# Designing a nanobody against a Capnocytophaga antitoxin

The target is a ribbon-helix-helix domain protein from Capnocytophaga, the antitoxin component of a toxin-antitoxin system.

Target sequence: MLLEEEFEKALSLKEEPKSSLLMIDLVLLARSENISDKEIKATLRHLFVKYYEEGNNNNGESRDKADKIADLLDAIEYDRV

Starting nanobody (numbered sequentially along the chain): EVQLVESGGGLVQPGGSLRLSCAASGRTSNTRLMGWYRQAPGKGRELVAGIIARGGHTGYADSVKGRFTISRDNAKNTLYLQMNSLRPEDTAVYYCAFATSLSGLLTSGGYTYWGQGTLVTVSS

Nothing here was measured: the structures are computed, and every effect on binding is a judgment from how a structure prediction model rated the interface.

## The binder loops around target Leu21 and Asp25

Candidate 1 combined Arg32 to His, Gly50 to Pro, Ser103 to Arg and Leu106 to Glu, and its predicted binding was sharply reduced. In the parent, meaning the best design so far, Arg32 in CDR1 formed a salt bridge with target Asp25. Gly50 in CDR2 grazed target Leu21, Leu106 in CDR3 lay against target Leu22, and Ser103 had no stable partner. The candidate could not be placed reliably, so lost charge pairing and lost hydrophobic contact were only possible causes.

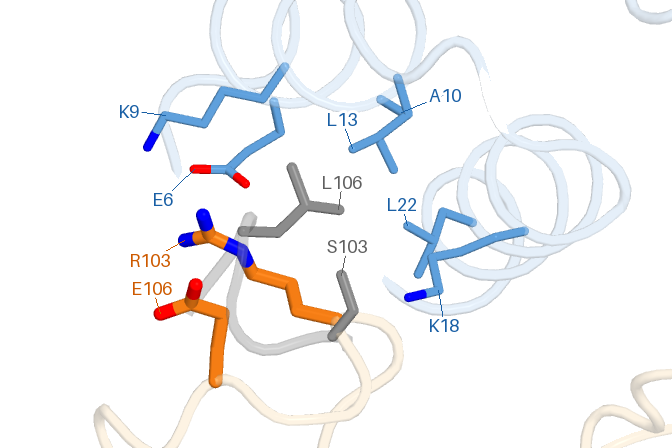
Leu106 to Glu and Ser103 to Arg on the parent's pose near target Leu13, Lys18 and Leu22, with old side chains gray, new ones orange and target residues blue. The close-ups each come from a single predicted structure, whose polar contacts are dashed; some don't hold up in repeat predictions, and the text doesn't count them.

Candidate 2, with Arg32 to Tyr, Ile52 to Thr, Thr107 to Ile and Thr112 to Ile, scored below the parent. Ile52 in CDR2 had rested on target Leu21, Ile24 and Asp25, while neither CDR3 threonine had a steady contact. No dependable pose emerged. Tyrosine cannot supply the salt bridge, and threonine covers a hydrophobic patch less well than isoleucine, so either could have contributed.

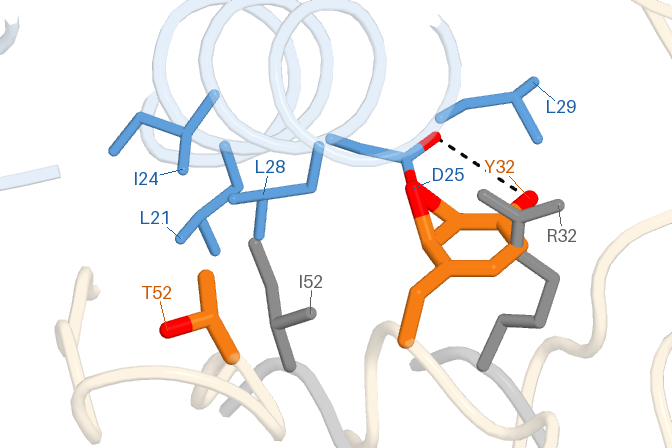
Ile52 to Thr and Arg32 to Tyr, with target Leu21, Ile24 and Asp25.

Candidate 3 tested Gly50 to Pro alone, and the predicted effect was strongly negative. Although the glycine only brushed target Leu21, replacing it left the binding mode uncertain. Proline adds bulk and removes a backbone hydrogen bond donor, which may have disturbed the strand leading into CDR2. This mutation could by itself have accounted for candidate 1.

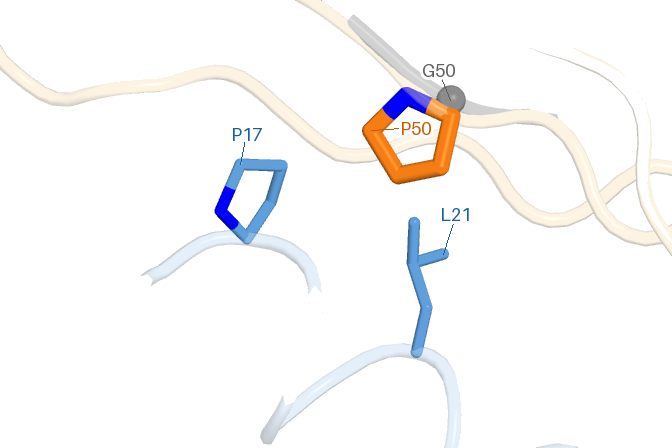
Gly50 to Pro on the parent's pose, beside target Pro17 and Leu21.

Gly59 to Asn, in candidate 4, was predicted to be deleterious. This CDR2 glycine had lightly touched target Pro17 and Leu21, and the mutant had no well-defined placement. A light contact at glycine can mean that the backbone sits close to the target, with little room for a side chain.

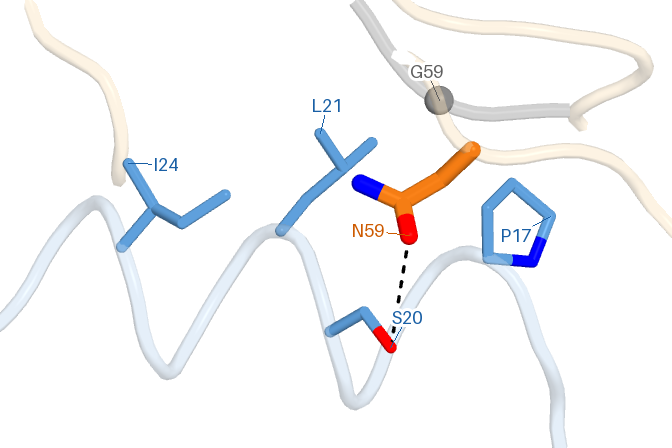
Gly59 to Asn, with target Pro17, Ser20 and Leu21.

## CDR2 along the target helix

Candidate 5 changed Ile52 to Leu, and predicted binding was improved. Leucine kept the contacts with target Leu21, Ile24 and Asp25, and binder Arg54 now settled against target Leu28. Leucine branches one carbon farther from the backbone than isoleucine, which perhaps let the loop seat better along the helix. This became the parent.

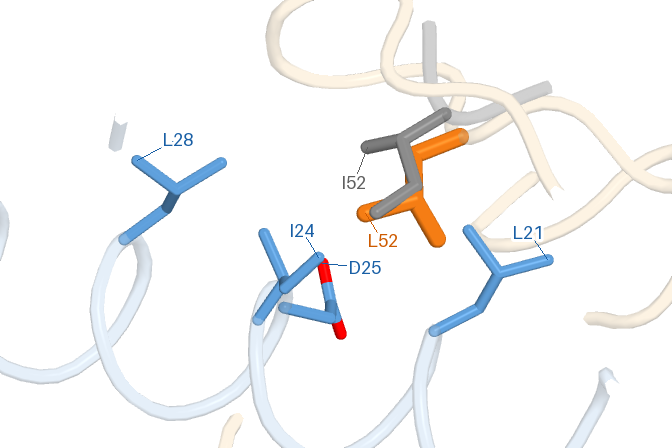
Ile52 to Leu, with target Leu21, Ile24, Asp25 and Leu28.

With Arg32 to Lys and Thr58 to Leu, candidate 6 was expected to be a weaker binder. Lys32 kept the positive charge but held no steady contact, and binder Arg54 paired with target Asp25 instead. Position 58 in CDR2 skimmed target Leu21 both before and after. The likelier cause was lysine's shorter reach and lack of arginine's two-pronged grip on a carboxylate, though the mutations were not separated.

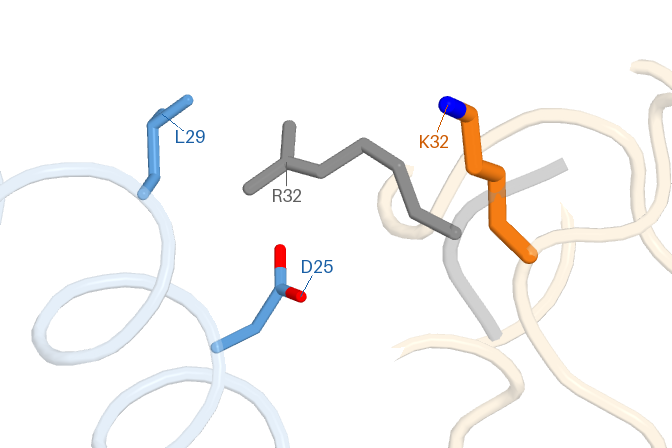
Arg32 to Lys, with target Asp25 and Leu29.

Candidate 7 carried Gly55 to Glu, His57 to Ile, Thr107 to Val and Tyr111 to Gln, and scored far below the parent. Of these residues, only His57 in CDR2 had a steady contact, with target Ile24. The model found no convincing arrangement for the complex. Losing the histidine ring or a flexible loop glycine might have mattered, as might adding negative charge against an acidic target.

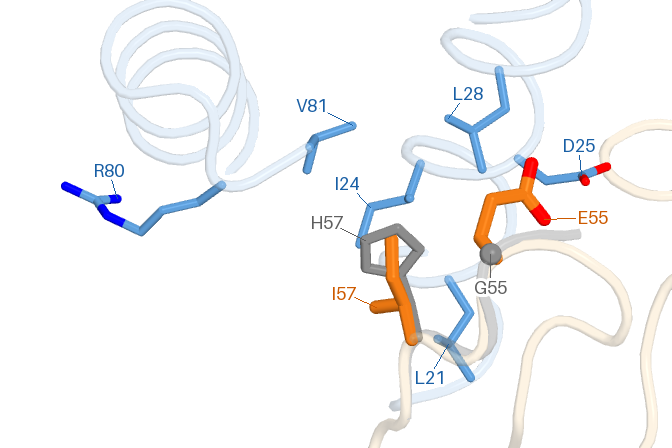
His57 to Ile and Gly55 to Glu on the parent's pose, near target Ile24, Leu28 and Val81.

Candidate 8 introduced Leu33 to Glu, Leu52 to Asp, Arg54 to Leu and Ser108 to Gly, with a large drop in predicted binding. Leu33 in CDR1 had grazed target Leu21, Leu52 had covered the central patch, and Arg54 had leaned on target Leu28; Ser108 had no regular partner. The new pose was unreliable. Carboxylates beside target Leu21 and Asp25 would plausibly suffer from both burial and charge repulsion.

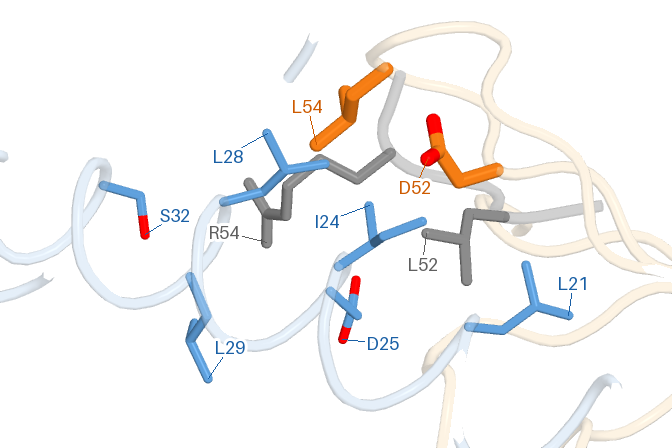
Leu52 to Asp and Arg54 to Leu, with target Leu21, Asp25 and Leu28.

Thr58 to Val, the sole mutation in candidate 9, was predicted to be roughly neutral. Both residues made only glancing contact with target Leu21. Valine has nearly the shape of threonine, so the hydroxyl apparently contributed little. The parent was retained.

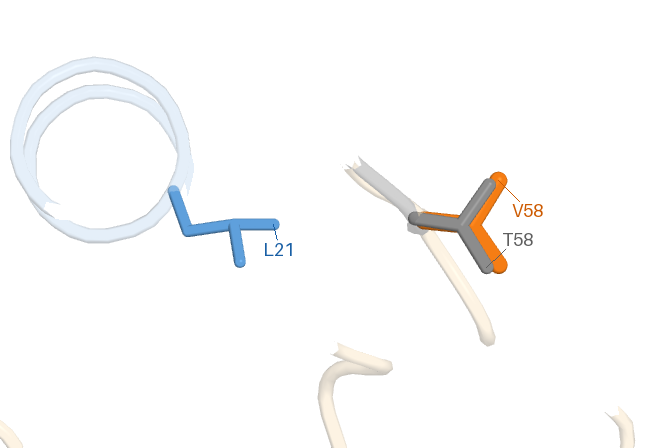
Thr58 to Val, beside target Leu21.

## CDR3 and the flanks of CDR2

Candidate 10 paired Leu106 to His with Thr107 to Leu and scored above the parent. Neither position had a steady contact in the parent, where Leu106 no longer lay against target Leu22. Afterward, His106 just reached target Glu6 and Leu107 still had no stable partner. A polar ring is a reasonable neighbor for glutamate, but so faint a contact hardly explains the gain. Both mutations were carried forward.

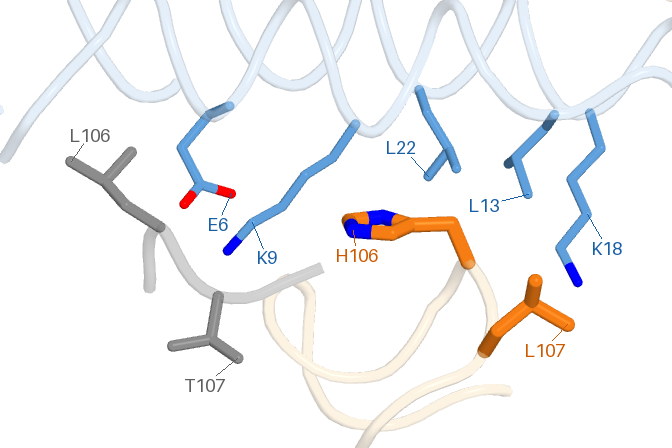
Leu106 to His and Thr107 to Leu, with the old binder laid onto the new pose near target Glu6, Leu13 and Leu22.

Arg32 to Lys, Arg54 to Tyr, Thr58 to Tyr and Leu105 to Val made candidate 11, expected to be a much weaker binder. In the parent, these positions bridged to target Asp25, lay on target Leu28, grazed target Leu21 and met target Leu22, respectively. With changes spread across all three loops and no trustworthy pose, the loss could not be assigned to any one of them.

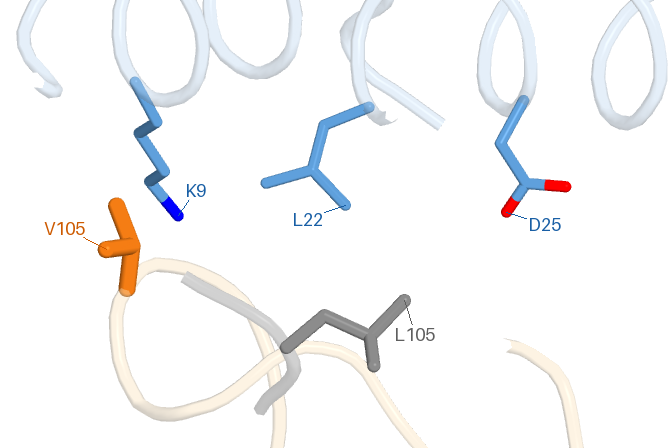
Leu105 to Val on the parent's pose, near target Lys9, Leu22 and Asp25.

Candidate 12 combined Gly50 to Tyr with Leu52 back to Ile, and the predicted effect was strongly negative. Tyr50 made real contact with target Pro17, Leu21 and Ile24, but the binder shifted and Ile52 kept only target Ile24. Binder Leu33, Leu102 and Leu105 picked up target Leu21, Ile24 and Asp25, respectively. Meanwhile the Arg32 salt bridge disappeared, framework Leu47 left target Lys18, and Arg54 left target Leu28. The bulky ring probably wedged the binder out of position, at a cost the new contacts did not repay.

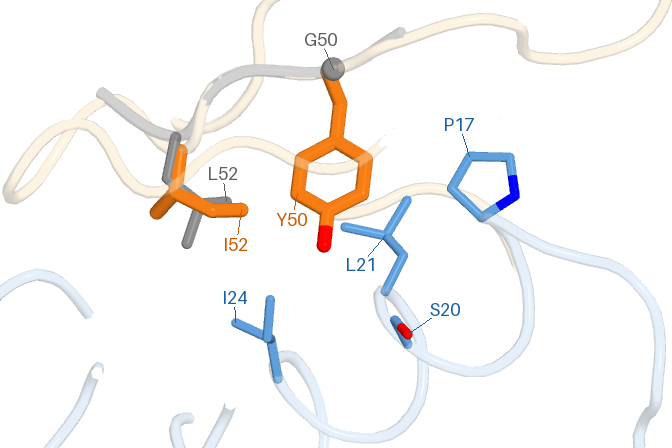
Leu52 to Ile and Gly50 to Tyr, with the old binder laid onto the new pose near target Pro17, Leu21 and Ile24.

In candidate 13, Arg54 to Tyr alone greatly reduced predicted binding. Arginine had lain against target Leu28, whereas the tyrosine variant could not be docked with confidence. A large, rigid ring may fit this edge of the interface poorly. This mutation could also have been enough to explain candidate 11.

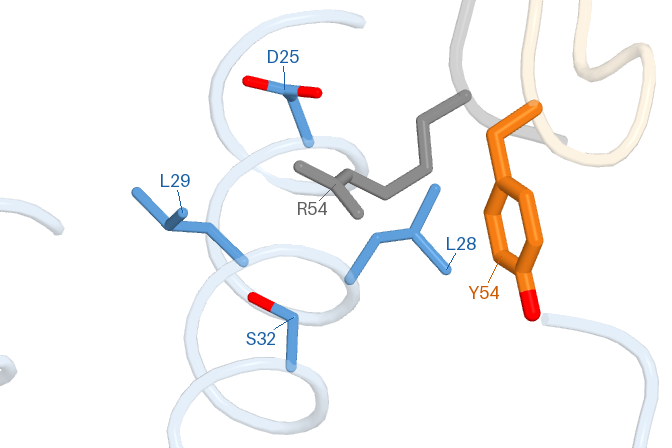
Arg54 to Tyr, with target Asp25, Leu28 and Leu29.

Candidate 14, with His57 to Ile and His106 to Tyr, scored below the parent. His57 had spanned target Ile24 and Leu28, while isoleucine reached only Ile24. Tyr106 also gave up the faint contact with target Glu6. Either loss may have counted, and a more hydrophobic residue at 57 had not produced broader packing.

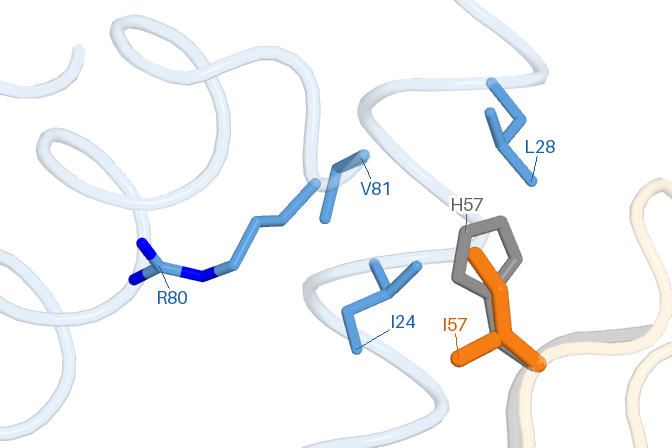
His57 to Ile, with target Ile24, Leu28 and Val81.

Candidate 15 made two CDR2 mutations, Ile51 to Thr and Arg54 to His, which together were predicted to be highly deleterious. Position 51 brushed target Leu21 either way, and His54 only grazed target Leu28 where arginine had made firm contact. That seems a small difference for so large a drop. The isoleucine at the base of CDR2 usually points into the nanobody core, so a polar replacement may have loosened the loop.

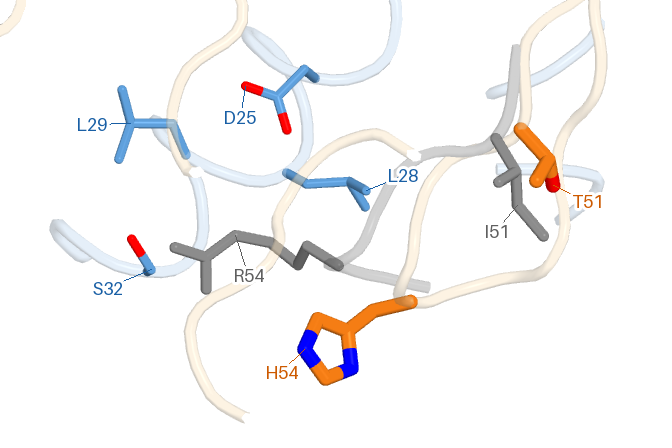
Arg54 to His and Ile51 to Thr, with target Asp25, Leu28 and Leu29.

## CDR3 and the central hydrophobic patch

Candidate 16 carried Arg32 to Lys, Arg54 to Thr, Leu102 to Ile and Leu107 to Gly, and scored well below the parent. The arginines had engaged target Asp25 and Leu28, Leu102 had rested against target Asp25, and Leu107 had no steady contact. No reliable complex was obtained. Removing both arginines was a plausible cause, though not an isolated one.

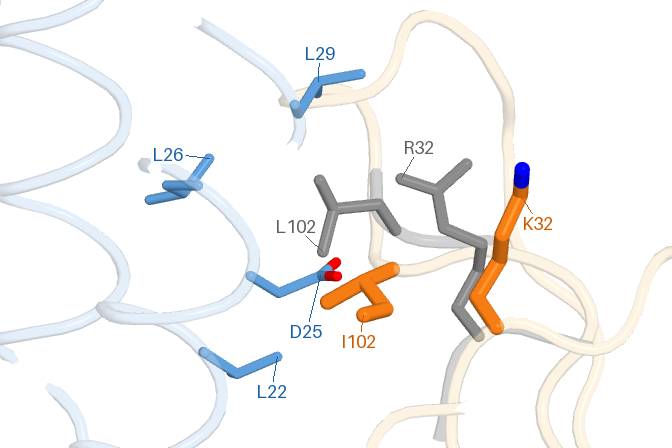
Leu102 to Ile and Arg32 to Lys on the parent's pose, near target Leu22, Asp25 and Leu29.

For candidate 17, the mutations were Arg54 to His, Ala99 to Ser, Leu102 to Pro and Leu105 to Gly, and predicted binding was improved. Where Leu102 had met target Asp25, Pro102 lay against target Leu22, the former partner of Leu105. Gly105 had no steady contact, nor did position 99 before or after. Binder Arg32 kept its salt bridge and added contact with target Leu29.

Proline may have shaped CDR3 to put a nonpolar ring on a nonpolar surface, but no single mutation can take the credit. His54 again only grazed target Leu28, so it was tolerable in this setting, which cast more suspicion on Thr51 in candidate 15. All four mutations passed into the new parent.

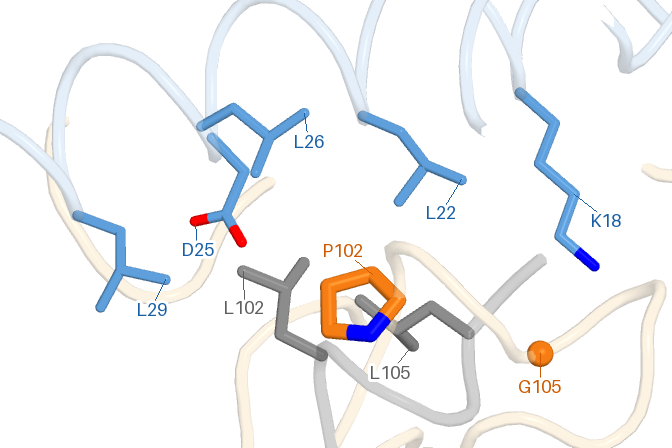
Leu105 to Gly and Leu102 to Pro, with target Leu22, Asp25 and Leu29.

Candidate 18 changed Leu52 to Tyr and was expected to be a far weaker binder. Leucine had fitted against target Leu21, Ile24 and Asp25, while tyrosine left the pose unresolved. The site probably lacked room for an aromatic ring, consistent with a preference for a medium-sized aliphatic residue.

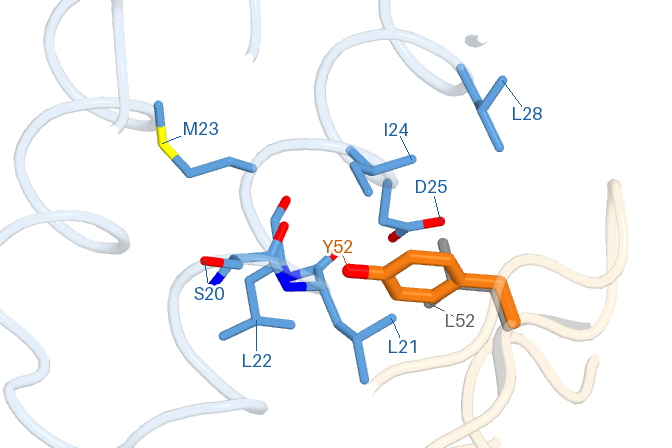
Leu52 to Tyr on the parent's pose, with target Leu21, Ile24 and Asp25.

Candidate 19 brought together Arg32 to Thr, Thr58 to Leu, Gly59 to Trp and Gly105 to Tyr, and predicted binding fell steeply. Arg32 had held target Asp25 and Leu29, Thr58 and Gly59 had skimmed the area around target Leu21, and Gly105 had no stable partner. The candidate could not be positioned with any certainty. Threonine cannot form the salt bridge, and tryptophan likely crowded a site where even asparagine had been unfavorable.

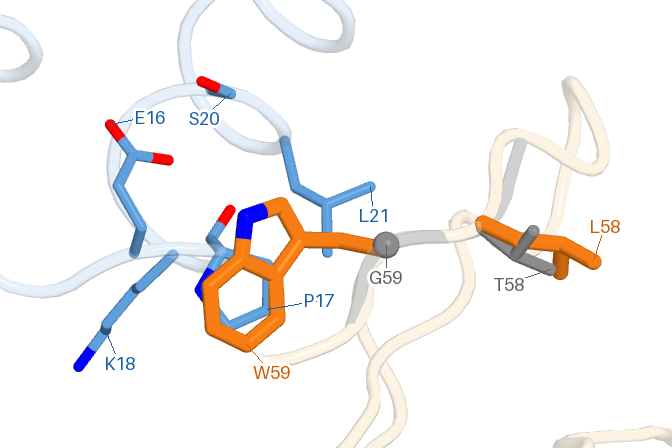
Gly59 to Trp and Thr58 to Leu on the parent's pose, near target Pro17, Ser20 and Leu21.

## What this target wants from a binder

The best design was candidate 17, which scored far above the starting nanobody, although its predicted interface was only moderately confident. It carried Ile52 to Leu, Arg54 to His, Ala99 to Ser, Leu102 to Pro, Leu105 to Gly, Leu106 to His and Thr107 to Leu.

Final sequence: EVQLVESGGGLVQPGGSLRLSCAASGRTSNTRLMGWYRQAPGKGRELVAGILAHGGHTGYADSVKGRFTISRDNAKNTLYLQMNSLRPEDTAVYYCAFSTSPSGGHLSGGYTYWGQGTLVTVSS

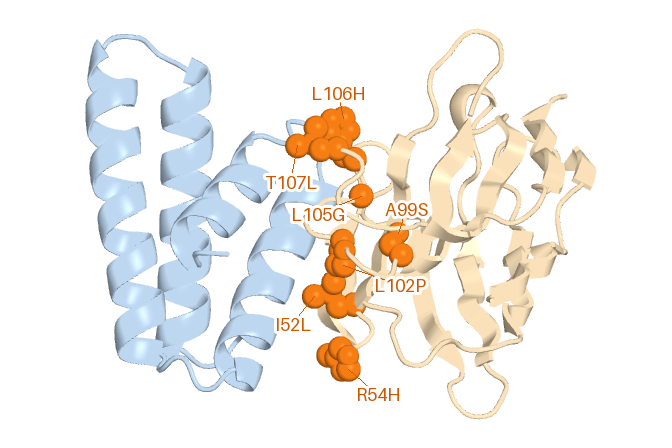
The whole final complex, with the target pale blue, the binder pale orange and side chains that differ from the start as orange spheres.

The predictions favored compact hydrophobic contacts along the target helix, anchored by a salt bridge. Binder Arg32 paired with target Asp25 and lay against target Leu29. Every candidate that replaced it scored lower, even with lysine, although it was never mutated alone. At binder position 52, leucine suited target Leu21, Ile24 and Asp25 better than isoleucine and much better than tyrosine.

Around that center, binder His57 laid its ring against target Ile24 and Val81. Framework Leu47, which was never varied, contacted target Pro17 and Lys18 and made a backbone hydrogen bond to target Glu15. In CDR3, the favored design put nonpolar side chains on target leucines, with Pro102 on Leu22 and Leu107, by then, on Leu13.

The predictions also favored keeping glycine at binder positions 50 and 59, while position 58 accepted threonine or valine. They argued against tyrosine at 52 or 54 and, less directly, against a polar residue at 51 or acidic side chains facing target Leu21 and Asp25. Above all, they disfavored added bulk where the binder already lay close to the helix.